Client: What surface does this nanobody cover on its target, a DUF6673 domain-containing protein from Clostridium?

Target: MIKINGVEFEFDPFDADEVEKGEKELEKVARKLENPPKNLKSKSESIRYTVKCVGDFLNAVLGEDAAEKVFKGKANFRIAMKAFIEMKEEMVKQDIELEKYMENKLGKYSPNRLERRKNNFNKNKRR

Starting nanobody: EVQLVESGGGLVQAGGSLRLSCAASGFIFDESLLYWYRQAPGKEREWVAAILSDGGTLYADSVKGRFTISRDNSKNTVYLQMNSLKPEDTAVYYCNVDGFTDDRPYLNYWGQGTQVTVSS

Computed backbone of the complex, before any changes:
Amino acid sequence: MIKINGVEFEFDPFDADEVEKGEKELEKVARKLENPPKNLKSKSESIRYTVKCVGDFLNAVLGEDAAEKVFKGKANFRIAMKAFIEMKEEMVKQDIELEKYMENKLGKYSPNRLERRKNNFNKNKRR
Amino acid sequence: EVQLVESGGGLVQAGGSLRLSCAASGFIFDESLLYWYRQAPGKEREWVAAILSDGGTLYADSVKGRFTISRDNSKNTVYLQMNSLKPEDTAVYYCNVDGFTDDRPYLNYWGQGTQVTVSS
């Protein structure tokens, strides 16, 4: 169970297909949010783009009604970004739960998912 | 402009303590997810600790009980208190953020790092 904007959703961090889907969709939405279309000409258009990106992500991972439940009918930038950050926080928590489970059952095995950030190290020098 | 600037590193004897700081600007700090990572020479970067937007904390097993992450939203600063330091803790320590601004709906950004050296 994970909670996004006060709404609870089912998610099984031990199911390989759910984990794979969550990871792929997270990479996809992160890329879209980092690289918005250059033809967005207003703040309103940028907000709607962000809300759509996060909404599509939530629906793909948490079920087709997720964005409606989380956004409560509003195209609000802060609601969408809070939801995105909360989803990342839940995925970090679940990575740690899986690592602890693997260590308890399989010894010192640790699938170091949080190390995935190493490839972003040089982006700061360009942006 | 987003900036993360680590400080507080240095040379310390085994068993000693250090407190790292990461001063942040250019993003919405109090709603961000913040991390400490470290990288020893010739090794892959490894996660050390995370502090959630609600103040919750998470630690790698190798540092649990010895290190404490904290944040001060009034100063836009995240800290890593490192106690009972071991030579194995020798590394460059980096802070990292998952956050956003009014103009950038998502950013992941790294500080420049601060060297921690623990001698036996």
């Amino acid at each position: 169970m994970i909670k996004i904007n006060g709404v609870e959703f089912e998610f099984d961090p031990f199911d390989a297909d759910e984990v794979e889907k969550g990871e792929k969709e997270l990479e996809k939405v992160a890329r879209k949010l980092e690289n918005p279309p250059k033809n967005l000409k207003s703040k309103s258009e940028s907000i709607r783009y962000t809300v759509k990106c996060v909404g599509d992500f939530l629906n793909a991972v948490l079920g087709e009604d997720a964005a409606e439940k989380v956004f409560k009918g509003k195209a609000n930038f802060r609601i969408a970004m809070k939801a995105f950050i909360e989803m990342k926080e839940e995925m970090v928590k679940q990575d740690i739960e899986l690592e602890k489970y693997m260590e308890n059952k399989l010894g010192k095995y640790s699938p170091n998912r949080l190390e995935r950030r190493k490839n972003n190290f040089n982006k700061n020098k360009r942006r | 402009e987003v900036q993360l600037v680590e400080s507080g590193g240095g040379l310390v004897q085994a068993g000693g303590s250090l407190r790292l700081s990461c001063a942040a600007s250019g993003f919405i700090f109090d709603e961000s997810l913040l991390y400490w990572y470290r990288q020893a020479p010739g090794k892959e970067r490894e996660w050390v600790a995370a502090i959630l937007s609600d103040g919750g904390t998470l630690y790698a097993d190798s540092v649990k009980g010895r290190f404490t992450i904290s944040r001060d939203n009034s100063k836009n600063t995240v800290y890593l208190q490192m106690n009972s330091l071991k030579p194995e803790d020798t590394a460059v320590y980096y802070c990292n953020v998952d956050g956003f601004t009014d103009d950038r709906p998502y950013l992941n950004y790294w500080g420049q790092g601060t060297q921690v050296t623990v001698s036996s």

Consultant: A mostly helical one, where hydrophobic Phe77, Met81 and Ile96 accompany charged Lys88 and Glu89. All structures and binding changes here are computed predictions, not observations. Numbering is sequential along each chain, not by antibody convention.

Client: Each round builds on the current lead. Sort L33K with D102M: stronger binder, weaker, or no change?

Consultant: Much weaker, as predicted. The binder's CDR1 Leu33 rests against target Lys88 and Glu89, while CDR3 Asp102 grazes target Phe77. Lysine might repel Lys88, but the variant has no reliable pose to show it.

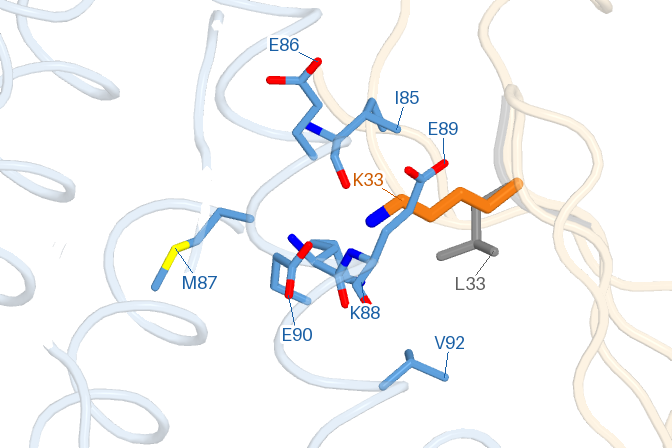
L33K overlaid on the earlier pose near target Lys88 and Glu89, with the old side chain gray, the new orange and target residues blue. The close-ups each come from a single predicted structure, whose polar contacts are dashed; only those that persist from model to model count as bonds in the text.

Client: Is L58V a gain or a loss?

Consultant: A large predicted gain, making it the current lead. The shorter CDR2 side chain keeps target Ile96 and releases Lys93. Meanwhile, CDR3 Leu107 gains target Ala30, Leu33 and Glu34, so the benefit may be indirect.

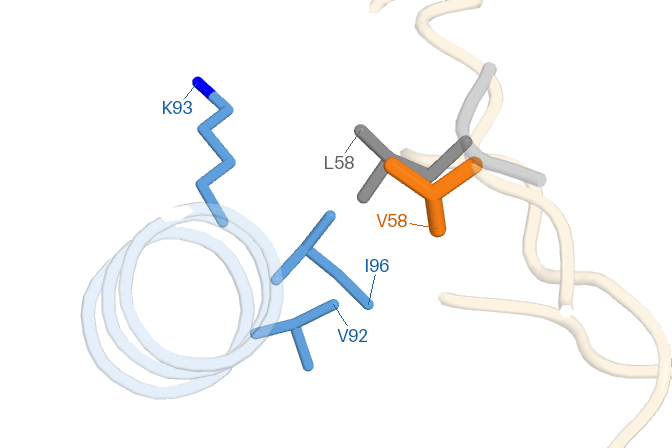
L58V beside target Val92, Lys93 and Ile96.

Client: Do S53P and G99R compromise recognition?

Consultant: Yes, severely, in the model. CDR2 Ser53 hydrogen-bonds to target Glu89 through backbone and side chain, whereas proline can donate neither bond. The binder docks differently, and its CDR3 Arg99 finds no stable partner. Either mutation could be responsible.

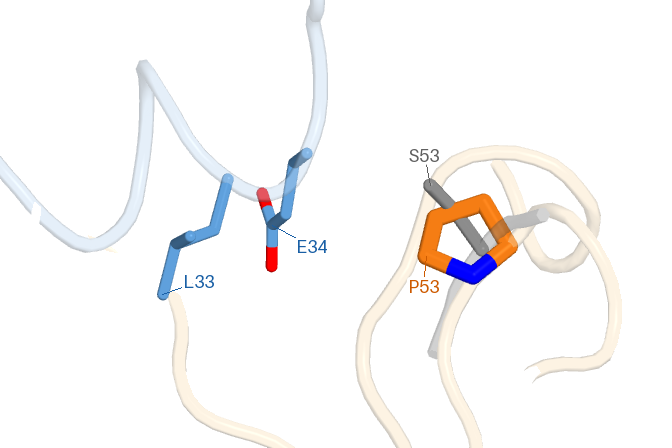
S53P near target Leu33 and Glu34, with the old binder overlaid on the new pose.

Client: Does it bind better with S32P and N96G?

Consultant: No, predicted binding is far worse. CDR1 loses a faint touch on target Glu89, and CDR3 loses its Asn96 hydrogen bond to target Arg117. Proline and glycine may also disturb loop shape.

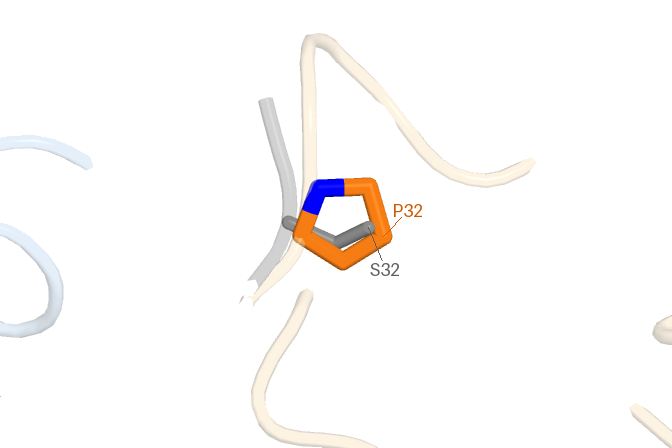
S32P, with no target residue close enough to draw.

Client: Do N108W and Y109D improve on the current lead?

Consultant: No, a predicted step backward. In CDR3, Asn108 hydrogen-bonds to target Arg117 and Tyr109 lies against target Asn124. Neither replacement holds a contact, and the pose shifts.

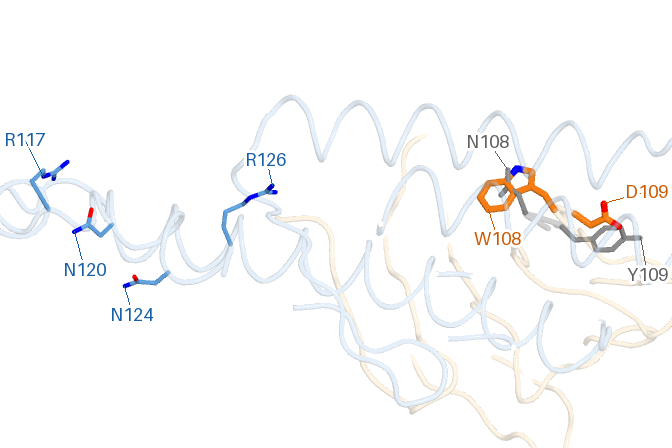
N108W and Y109D with target Arg117, Asn120 and Asn124.

Client: Would you expect S53T and P105V to help engagement?

Consultant: Yes, they are expected to help, and both are kept. Threonine preserves the hydrogen bonds to target Glu89 and adds packing, plausibly through its methyl group. CDR3 position 105 moves from target Leu33 and Met81 to Glu34 and Pro36, while binder Ile28 gains target Phe77 and Met81 in a shifted pose. The credit cannot be divided.

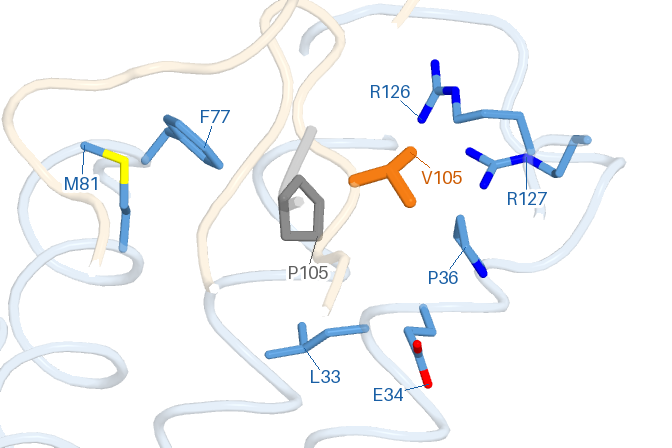
P105V with target Leu33, Glu34, Pro36 and Met81.

Client: Where do I28L and L52Y fall: stronger, weaker or unchanged?

Consultant: About unchanged by prediction, so neither is kept. CDR1 Leu28 retains target Met81 but loses Phe77. CDR2 Tyr52 meets target Glu89 and Lys93 just as leucine does, suggesting room for a ring without evident reward.

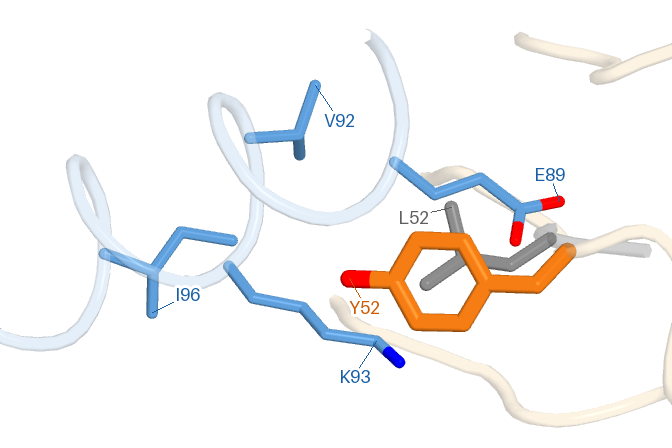
L52Y beside target Glu89 and Lys93.

Client: Is I28Y with V105W a gain or a loss?

Consultant: A large computed loss. Binder Tyr28 leaves target Phe77 and Met81 for Arg78, while binder Trp105 takes over that patch, abandoning target Glu34 and Pro36. The added bulk may force a poorer pose.

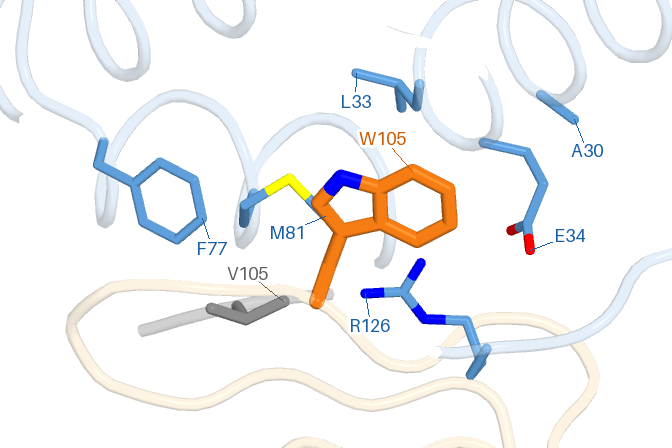
V105W near target Leu33, Phe77 and Met81, with the old binder overlaid on the new pose.

Client: Does N96M compromise recognition?

Consultant: Yes, predicted recognition suffers badly. Methionine cannot reproduce the asparagine's hydrogen bond to target Arg117, and the binder shifts. Together with the glycine variant, this suggests a small polar residue suits the base of CDR3.

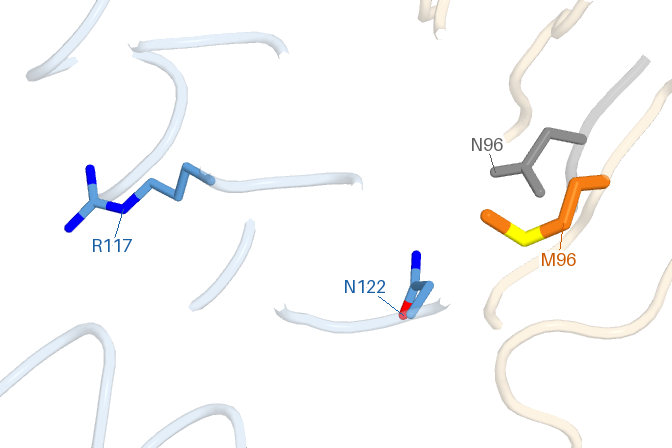
N96M with target Arg117 and Asn122.

Client: Is binding better with L33I and F100Y?

Consultant: No, far worse in the model. CDR3 Phe100 nestles against target Phe77, Met81 and Phe84. Tyrosine leaves both rings and hydrogen-bonds to target Arg78, perhaps because its hydroxyl needs a polar partner. Binder Ile33 keeps its neighbours and adds target Lys88, but may share the blame.

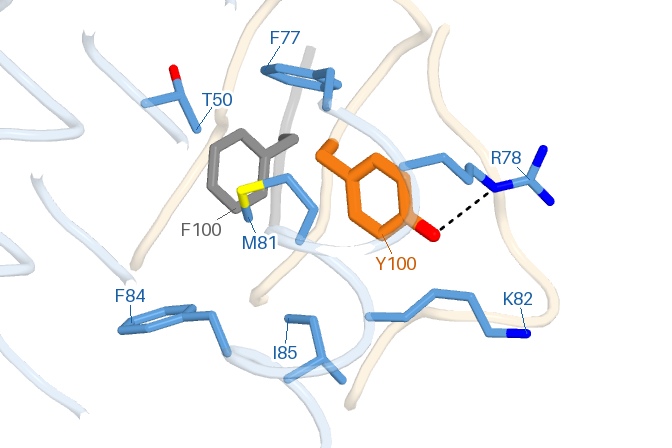
F100Y among target Phe77, Arg78, Met81 and Phe84.

Client: Are L52M and Y106F an improvement?

Consultant: No, a modelled setback. Binder Met52 keeps leucine's contacts. CDR3 Tyr106 sits among target Ala30, Leu33, Glu34 and Phe84, hydrogen-bonding to Lys88 and the Leu33 backbone. Phenylalanine holds none of this, so the hydroxyl may secure the ring.

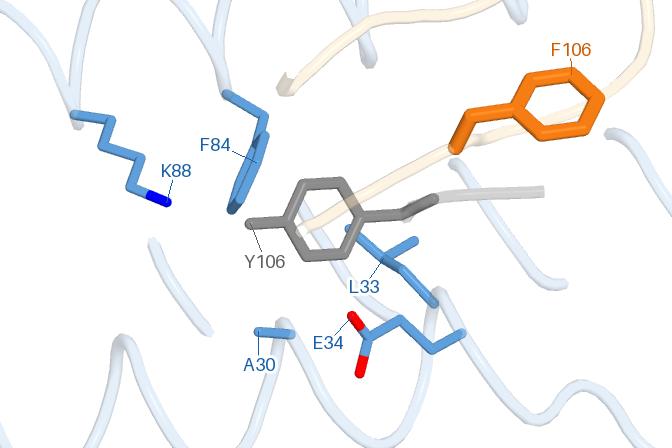
Y106F with target Leu33, Phe84 and Lys88.

Client: Should Y109N help engagement?

Consultant: No, it is expected to hinder. The binder loses its contact with target Asn124 and adopts another pose. Aspartate also loses that contact, suggesting the ring helps position CDR3.

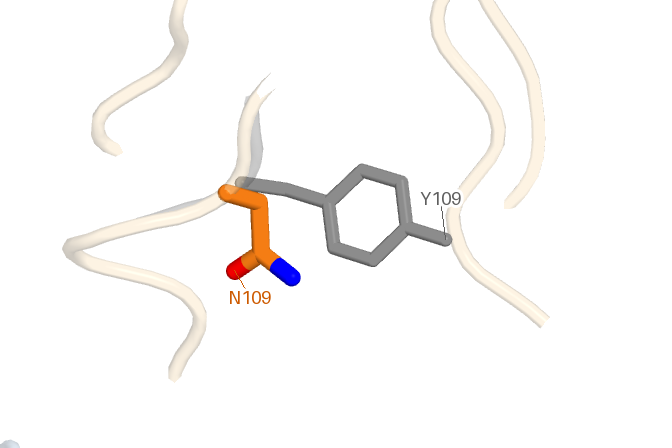
Y109N, with the old binder overlaid on the new pose and no target residue close enough to draw.

Client: Sort V105G with Y109N: stronger, weaker or unchanged?

Consultant: Much weaker, the model says. Besides losing target Asn124, the binder gives up valine's packing against target Glu34 and Pro36. Glycine probably loosens the loop too.

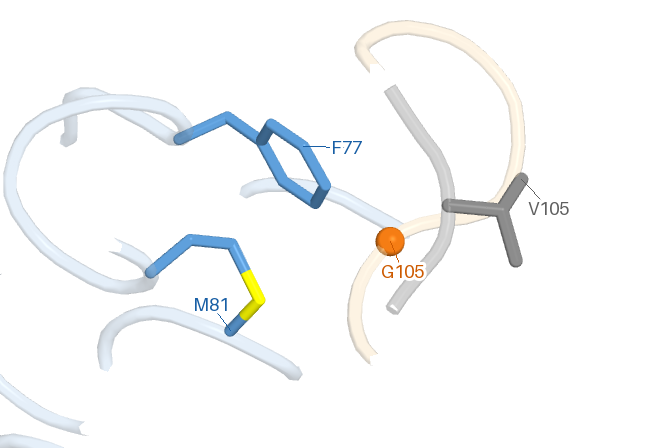
V105G near target Phe77 and Met81, with the old binder overlaid on the new pose.

Client: Gain or loss for T101P with Y106N?

Consultant: A heavy predicted loss. Binder Asn106 keeps none of tyrosine's contacts, presumably being too short and polar. CDR3 Pro101 only brushes target Phe77, though it could also distort the loop.

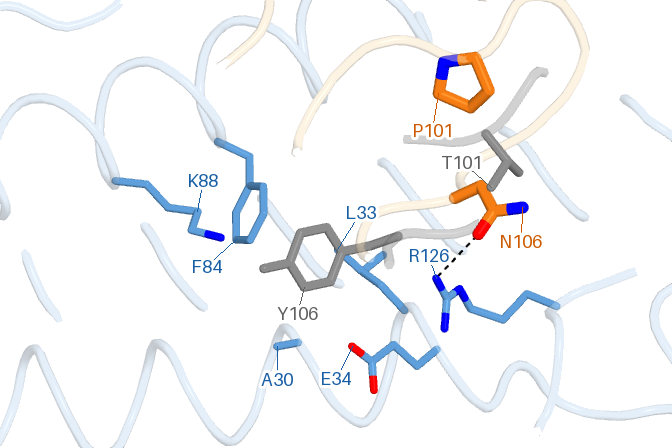
Y106N and T101P with target Leu33, Phe84, Lys88 and Arg126.

Client: Do Y35E and L107R compromise recognition?

Consultant: No, predicted recognition improves, and both join the current lead. CDR3 Arg107 turns a glancing contact into a hydrogen bond with the backbone of target Glu34. CDR1 Glu35 surrenders tyrosine's contacts with target Leu114 and Arg117 and merely skims Val92. The new bond may compensate, but the contacts don't fully explain the gain.

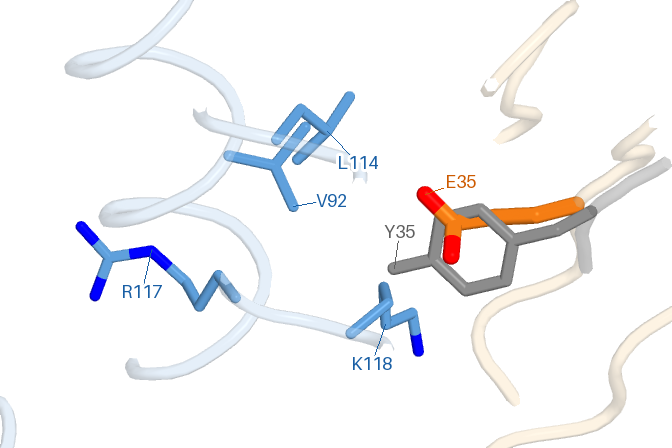
Y35E with target Val92, Leu114 and Arg117.

Client: Does it bind better with L52I and Y106T?

Consultant: No, far worse by prediction. No dependable pose emerges, so losing the binder's Tyr106 ring is only a likely cause. Isoleucine might also fit poorly against target Glu89 and Lys93.

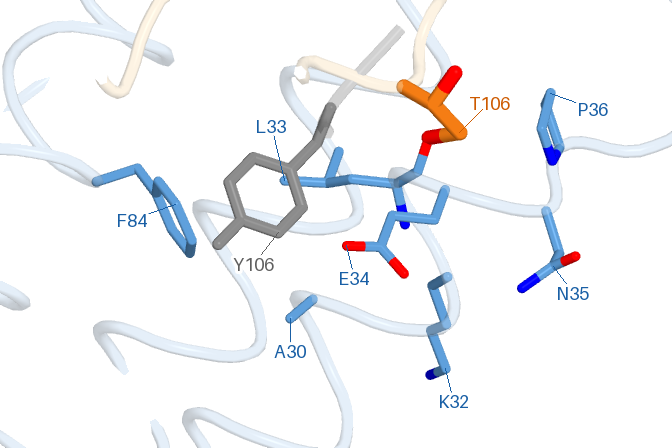
Y106T with target Ala30, Leu33, Glu34 and Phe84.

Client: Is L33F with Y106T an improvement?

Consultant: No, a large predicted step backward. Binder Thr106 keeps the backbone bond and packing at target Leu33, plus Phe84, but loses Ala30, Glu34 and the Lys88 bond. Binder Phe33 adds target Val92 without rescuing the pair.

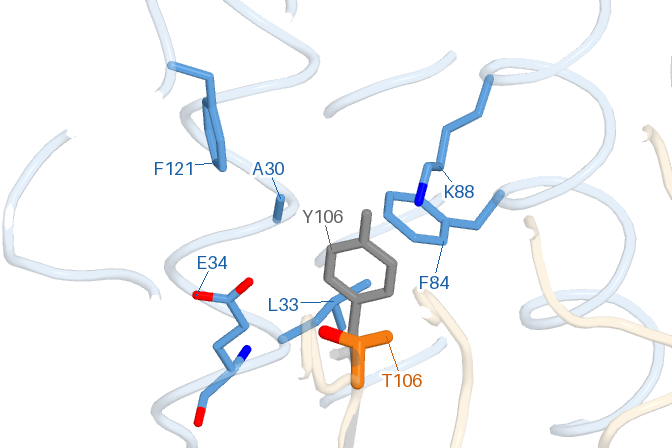
Y106T with target Leu33, Phe84 and Lys88.

Client: Which design comes out best overall?

Consultant: The one carrying Y35E, S53T, L58V, P105V and L107R, predicted to bind far better than the start, with a confidently modelled interface.

Its sequence: EVQLVESGGGLVQAGGSLRLSCAASGFIFDESLLEWYRQAPGKEREWVAAILTDGGTVYADSVKGRFTISRDNSKNTVYLQMNSLKPEDTAVYYCNVDGFTDDRVYRNYWGQGTQVTVSS

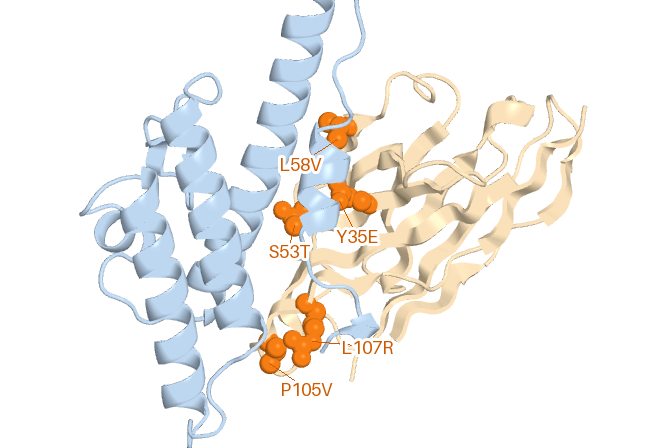
The final complex, with the target pale blue, the binder pale orange and the mutated side chains as orange spheres.

Client: What does this target want from a binder?

Consultant: The predictions favor a CDR3 with Tyr106 spanning target Leu33, Phe84 and Lys88, and Asp98 pairing with that lysine. Binder Val105 and Arg107 work along target Glu34, while hydrophobic Phe100 and Ile28 cover target Phe77 and Met81. In CDR2, they favor a small hydrogen-bond donor at 53 for target Glu89 and compact valine at 58 against target Ile96.

They disfavor replacing binder Asn96 or Tyr109, although neither holds a steady contact in the final model. On evidence from paired mutations, they also argue against any tried substitute for Tyr106, proline in the loops, tyrosine at 100, and tryptophan or glycine at 105.